Substitutions in a nanobody against a Halomonas Lrp/AsnC protein

The target is an Lrp/AsnC ligand binding domain-containing protein from unclassified Halomonas, possibly a single domain of it.

Target sequence: MITIFVEVRADKTHAADLEALKARFSGPEIQQCYYVTGEADFMLVLLVPSMRRFQAICDALFHENPNVKWFRTLVALDRVKTSQEALPA

Starting nanobody, numbered sequentially along the chain: QVQLQESGGGLVQAGGSLRLSCAASGINISNQDIAWYRQTPGKQRERIAIIRSGGSTDYVDSVKGRFTISRDDAKNTMYLQMNSLIPEDTAVYYCNLDHVEGNWYRFFWGRGTQVTVSS

This is the structural model for those sequences.
């Protein structure tokens, strides 16, 4: 299994346009999805069995989607630390 | 700042012809695959023609033999010659460039040009 981080930049950022994008980010390989600050609008964490499967997911989610301006991929080379523990409020 | 600008759309009678142009600025289309898409209201955008950097082309069946995609890399421009037009060809036509550089995937679209084919 391969962990891949995907930054996604939307073209239209009004509330309805963003909700439509959030709804698309719902497949089982999408382990986490965050609405983030910075140049990207979303950060996705994918867990995929192969780069071929990753390409198919990218085609389904981003290709021909007029509200995706760009995406950038970062493949995890090592799992240094993965914590699920919430910080105290 | 990358721009794709379509031109050459308009109203034409069935059986007529149009030539669409897509001029690129801020990016070099050399070594890139470029495509024409069209969209009718209530339907998803459909790729109808692609021309690859090596010069090979591909078309959906509904336009084969009637439409010809071409490129002029020196002018940084792509074309769609549309012959034997039928009312079903009425749509907004978009040019598209998918740019991959390292791990960056950027999608560039024109604003679209309306083609209306009257019976």

All structures and outcomes here are computed rather than measured, so real binding may differ.

1. In the starting design, our first reference, Arg106 of the binder's CDR3 loop rests against target Trp70. What does reversing its charge with R106E do? Result: The substitution is predicted to diminish binding. The variant has no reliable placement on the target, so its contacts offer no explanation, though a carboxylate may be a poor neighbor for the indole ring.

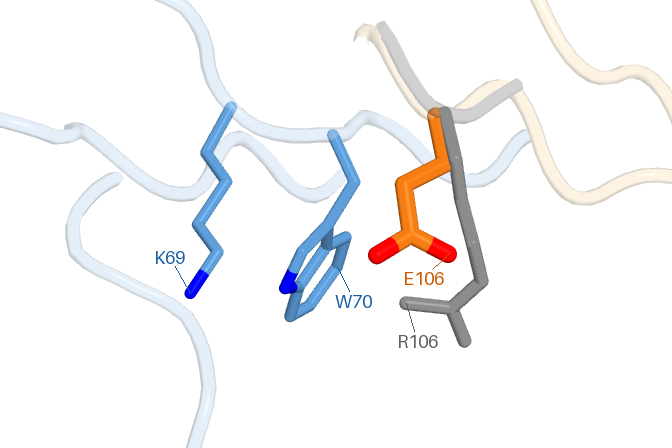
R106E beside target Lys69 and Trp70, with the old side chain gray, the new one orange and target residues blue. Dashes in these pictures mark polar contacts in a single prediction; the text goes by what most predictions agree on, which may be fewer bonds.

2. Also in CDR3, Asp98 hydrogen-bonds to target His63, while Asn103 lies against target Thr73, pairing backbones with it and making a further hydrogen bond to its main chain. How does D98Q+N103Y fare? Result: It ranks worse, and its position is uncertain. Both new side chains are larger and may spoil short polar contacts, but their effects cannot be separated here.

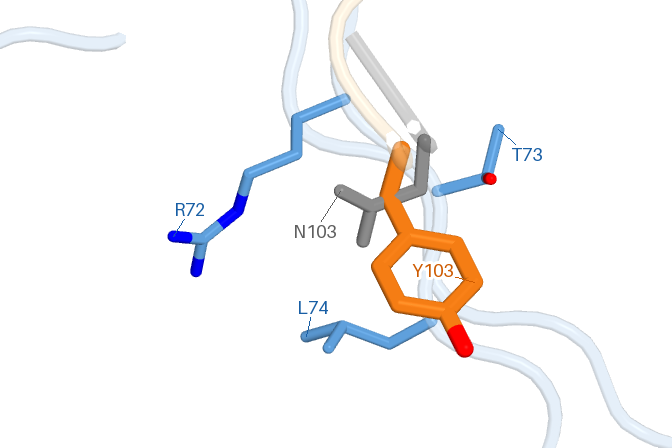
N103Y with target Arg72, Thr73 and Leu74.

3. Binder Tyr105 pairs its backbone with target Phe71 and touches both Phe71 and Thr73. What follows from Y105W? Result: The change is computed to be unfavorable, with no dependable binding mode. The larger ring may be hard to fit beside the target strand.

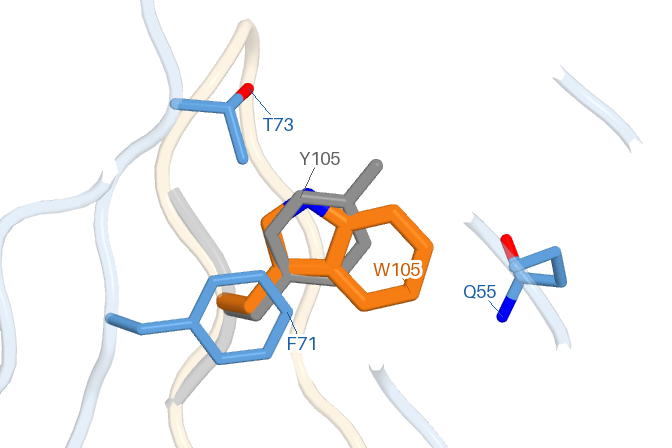
Y105W with target Gln55, Phe71 and Thr73.

4. Next to Asn103 and its bonds to target Thr73, binder Trp104 lies on target Trp70 and Arg72. What is the effect of N103G+W104R? Result: The pair is predicted to be severely damaging, and the complex is poorly defined. Glycine removes the amide and loosens the backbone, while arginine replaces a broad aromatic surface. Either could contribute.

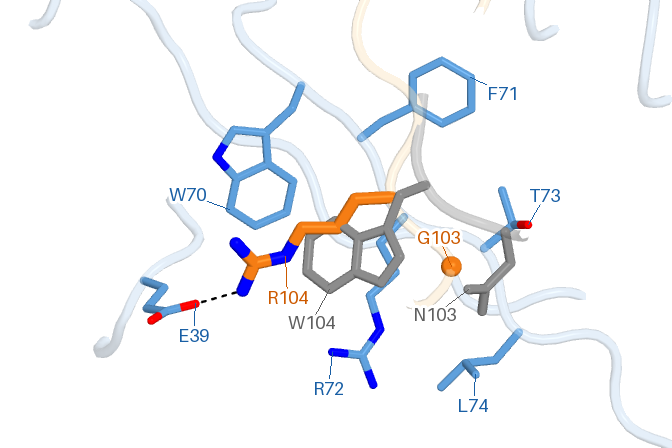
N103G+W104R with target Glu39 and the stretch from Trp70 to Leu74.

5. Binder Phe107 nestles among target Phe62, His63, Val68 and Phe71 and pairs its backbone with Lys69. Tyr105 also touches Phe71. What happens when Y105L+F107L makes both aliphatic? Result: The variant ranks far worse and finds no convincing position. Losing both rings together may leave too little cover for Phe71, but neither substitution can be blamed individually.

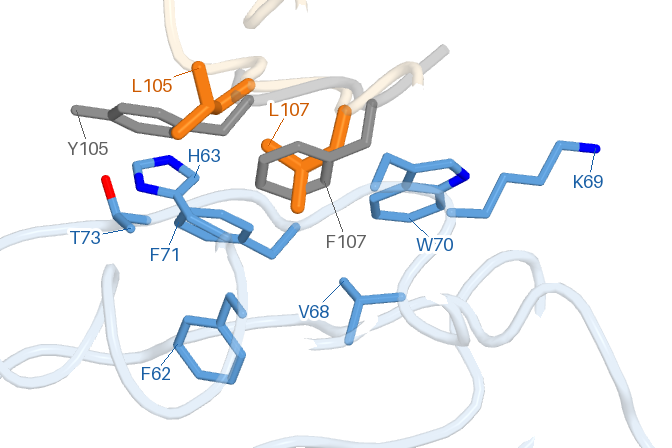
Y105L+F107L with target Phe62, His63, Val68, Lys69, Trp70, Phe71 and Thr73.

6. Binder Asn103 and Tyr105 both touch target Thr73. How does N103L+Y105F, which removes their polar groups, compare with the reference? Result: It is predicted to diminish binding sharply. No trustworthy arrangement emerges, and the loss of the asparagine's hydrogen bonding is one possible cause.

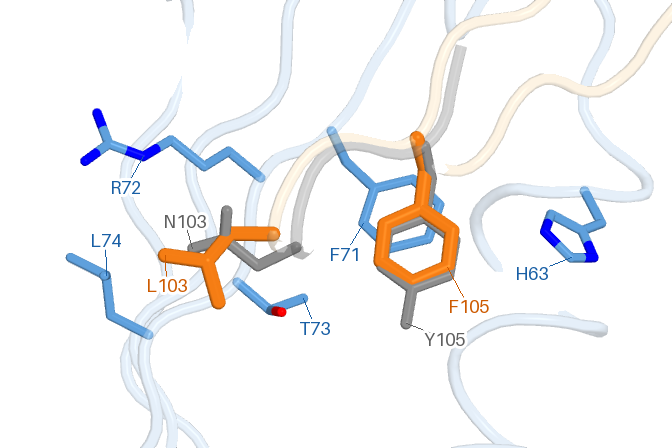
N103L+Y105F with target His63, Phe71, Arg72, Thr73 and Leu74.

7. Binder Trp104 covers target Trp70 and Arg72, and Tyr105 meets Phe71 and Thr73. What comes of W104K+Y105H? Result: The modelled interface improves, and this variant becomes the reference. Lys104 keeps both packing partners and forms a salt bridge with target Glu39, although its charge sits near Arg72. His105 retains the packing and backbone pairing with Phe71 but leaves Thr73. Elsewhere, binder Asn103 now touches Arg72, framework Tyr37 hydrogen-bonds to the His63 backbone, and framework Arg45 meets Pro66, while Asp98 loses its bond to His63. The salt bridge and smaller ring may both help, but the credit belongs to the pair.

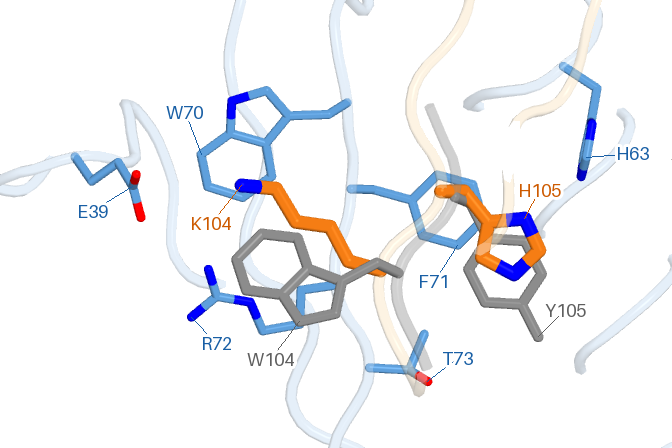
W104K+Y105H with target Glu39, His63, Trp70, Phe71, Arg72 and Thr73.

8. Binder Asn103 now touches target Arg72 as well as Thr73, and Phe107 still occupies the pocket around Phe62, His63, Val68 and Phe71. What do the charges of N103E+F107R do? Result: They are computed to be highly unfavorable, leaving no credible docking. Putting arginine in a mostly nonpolar pocket is probably costly, and glutamate cannot donate a side-chain hydrogen bond as asparagine can.

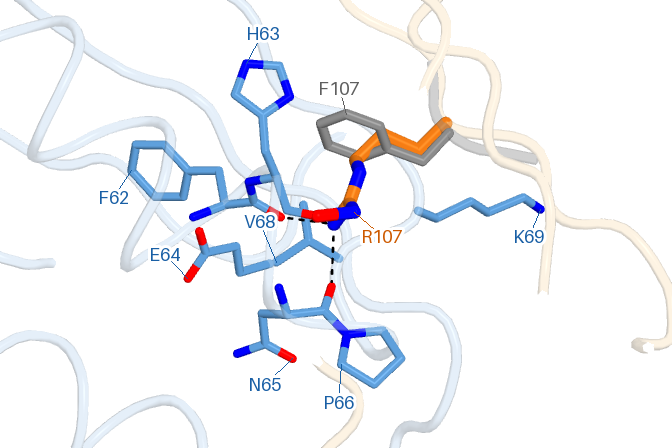
F107R with the target stretch from Phe62 to Pro66, plus Val68 and Lys69.

9. With the same Asn103 bonds to target Thr73 and the same Phe107 pocket at stake, how does the uncharged pair N103L+F107Y do? Result: It ranks far below the reference, and its placement is unreliable. Leucine lacks the amide, and the tyrosine hydroxyl may crowd the pocket or lack a partner there.

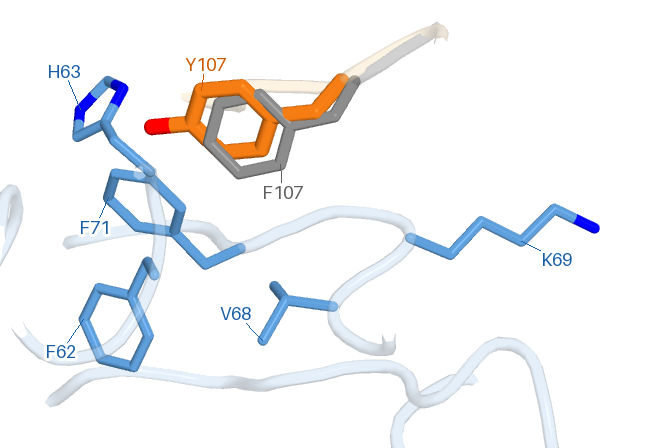
F107Y, overlaid on the reference's pose, with target Phe62, His63, Val68, Lys69 and Phe71.

10. What does F107L do by itself, replacing the ring that contacts target Phe62, His63, Val68 and Phe71? Result: It is predicted to boost binding and joins W104K+Y105H in the reference. Leu107 keeps those neighbors and the backbone pairing with Lys69, while binder Asp98 settles against His63 and regains its hydrogen bond. Leucine seems to fill the pocket while letting the loop sit closer. This casts suspicion on Y105L in variant 5, although the background there was different.

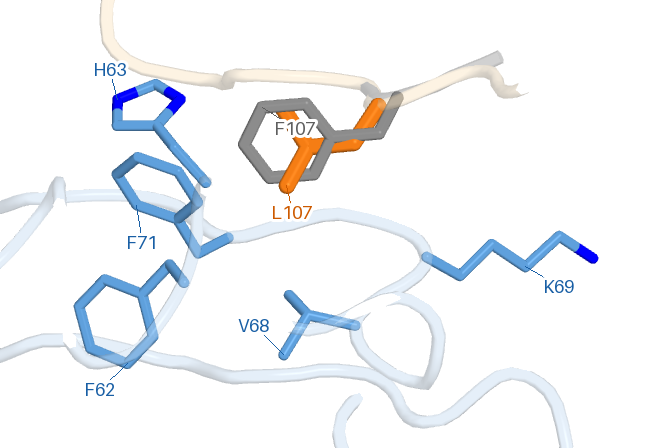
F107L with target Phe62, His63, Val68, Lys69 and Phe71.

11. Binder Asn103 lies along target Arg72 and Thr73 and bonds to the Thr73 main chain. What is the effect of N103Y alone? Result: The modelled interface deteriorates. Tyr103 preserves only the backbone pairing, losing the packing and the additional hydrogen bond. A compact amide appears to suit this strand edge better than a large ring.

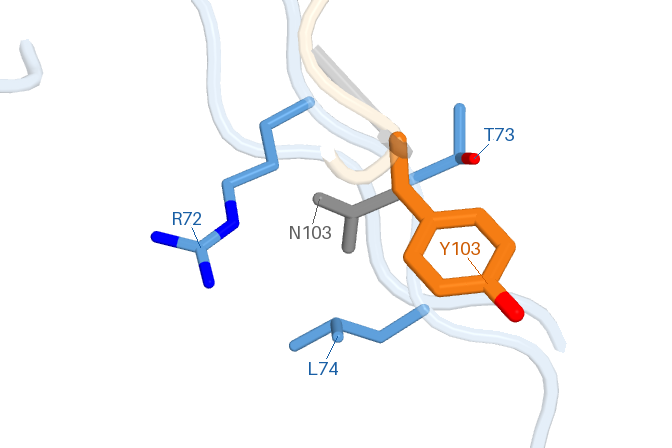
N103Y with target Arg72, Thr73 and Leu74.

12. Binder Asp98 touches and hydrogen-bonds to target His63, and Leu107 fills the adjoining pocket. How does the β-branched pair D98T+L107V fare? Result: It is predicted to be strongly damaging. Thr98 maintains the His63 contacts, and framework Trp109 picks up target Glu64. Val107 still pairs with Lys69 and touches Phe71, but no longer reaches Phe62, His63 or Val68. An underfilled pocket is the likeliest cause, though the lost charge at 98 may also matter.

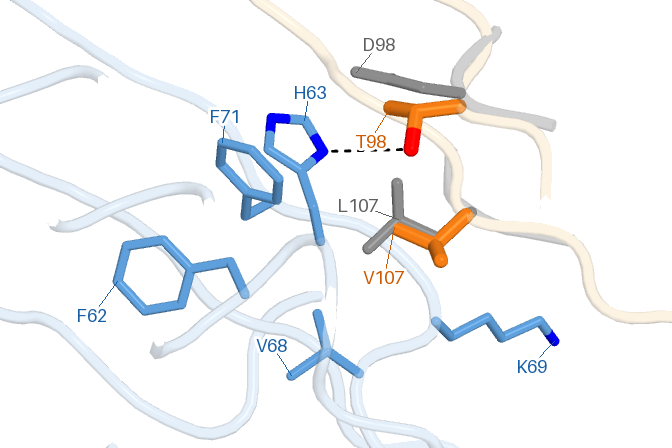
D98T+L107V with target Phe62, His63, Val68, Lys69 and Phe71.

13. Binder Arg106 still leans on target Trp70. What happens with R106V? Result: It is predicted to be tolerated, ranking about level with the reference, and is not adopted. Val106 touches Trp70 too, suggesting that a small nonpolar surface suffices and a positive charge is unnecessary.

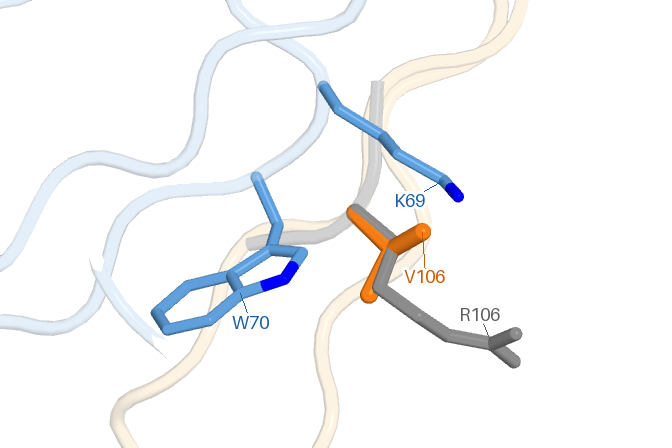
R106V with target Lys69 and Trp70.

14. What does D98Q alone do, lengthening and neutralizing the binder residue that touches and bonds to target His63? Result: The variant ranks worse. Gln98 keeps both interactions, but a salt bridge between binder framework Arg47 and target Asp59 disappears. The longer side chain may shift the nanobody against this helical region.

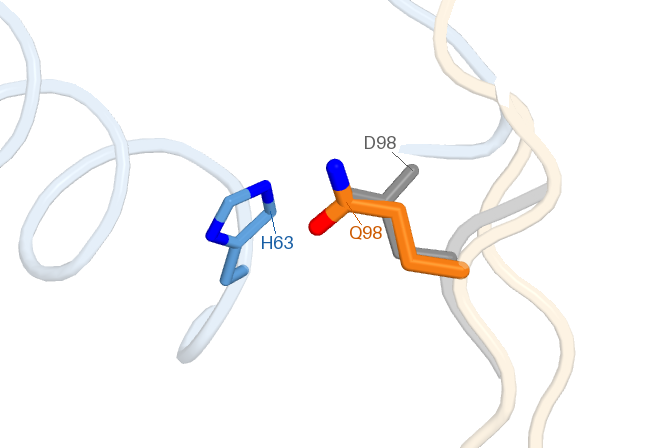
D98Q with target His63.

15. Binder Asp33, in CDR1, has no consistent contact with the target, while Arg106 touches Trp70. What comes of D33N+R106V? Result: The pair is predicted to be advantageous, and both substitutions enter the reference. Val106 stays on Trp70, and Asn33 makes no lasting contact either. Binder Tyr37 gains packing against target His63, while Asp98 loses its hydrogen bond there. Since R106V alone was neutral, the gain probably comes from D33N or from the combination. The contacts do not clearly explain it, though removing a negative charge near Asp98 or the target could act indirectly.

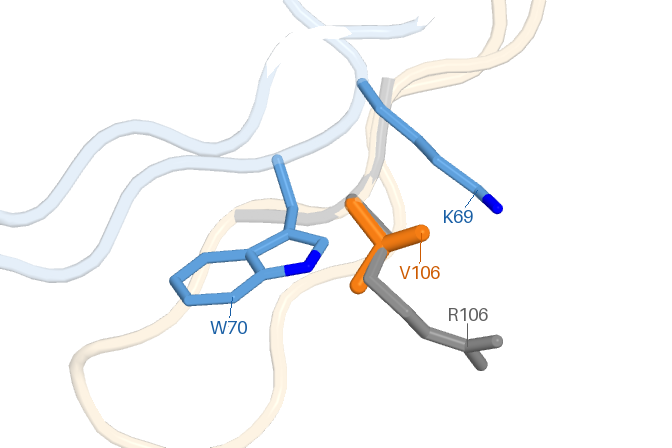
R106V with target Lys69 and Trp70.

16. Binder Asn103 retains its hold on target Arg72 and Thr73. How does N103L, similar in size but nonpolar, do by itself? Result: It is computed to be unfavorable. Leu103 keeps the backbone pairing but packs against Leu74 instead and lacks the additional hydrogen bond. Binder Lys104 is no longer close to the charge of Arg72, yet that apparently does not make up for the missing amide.

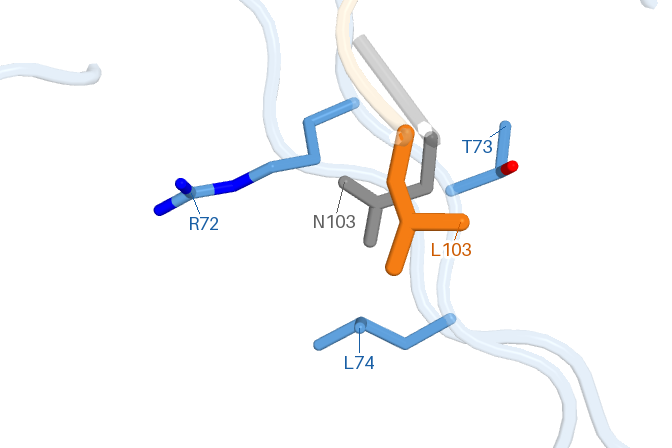
N103L with target Arg72, Thr73 and Leu74.

17. Binder Lys104 lies across target Trp70 and Arg72, close to the latter's positive charge. What does K104L do? Result: It is predicted to diminish binding. Leu104 keeps both packing partners and removes the like-charge pairing, so the contacts do not account for the loss. Lysine's reach or its attraction to target Glu39 may matter, although that salt bridge is not a steady feature of the current reference.

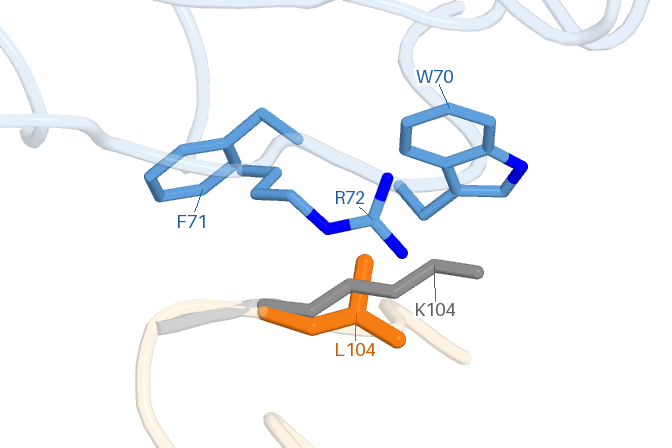
K104L with target Trp70, Phe71 and Arg72.

The best design overall is variant 15, carrying D33N+W104K+Y105H+R106V+F107L. It ranks far better than the start, and its interface is predicted with confidence.

Final sequence: QVQLQESGGGLVQAGGSLRLSCAASGINISNQNIAWYRQTPGKQRERIAIIRSGGSTDYVDSVKGRFTISRDDAKNTMYLQMNSLIPEDTAVYYCNLDHVEGNKHVLFWGRGTQVTVSS

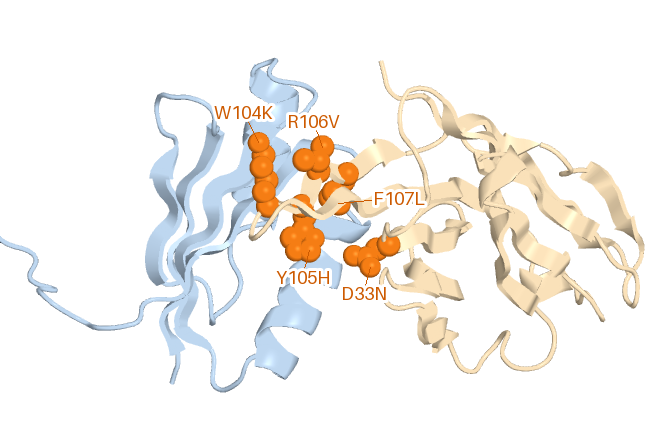
The whole final complex, with the target pale blue, the binder pale orange and side chains that differ from the start as orange spheres.

The predictions favor a CDR3 that runs along the target strand, with binder residues 103, 105 and 107 pairing backbones with Thr73, Phe71 and Lys69. Position 103 does best with asparagine, whose small amide can add a hydrogen bond. Position 107 prefers leucine, nonpolar and long enough to reach target His63, Val68 and Phe71. Lysine at 104 and histidine at 105 are favored as a pair, lying against Trp70, Arg72 and Phe71. At 106, either valine or arginine can cover Trp70.

Around this core, the models favor keeping Asp98 against target His63 and, alongside Val106, a neutral Asn33. The binder's framework also takes part: Tyr37 meets His63 and Glu64, Arg45 and Trp109 meet Pro66, and Arg47 forms a salt bridge with Asp59.

The predictions argue against tyrosine or leucine at 103, leucine at 104, tryptophan at 105, glutamate at 106 and glutamine at 98. Valine, arginine and tyrosine at 107 also look best avoided, although each was tried only alongside another substitution.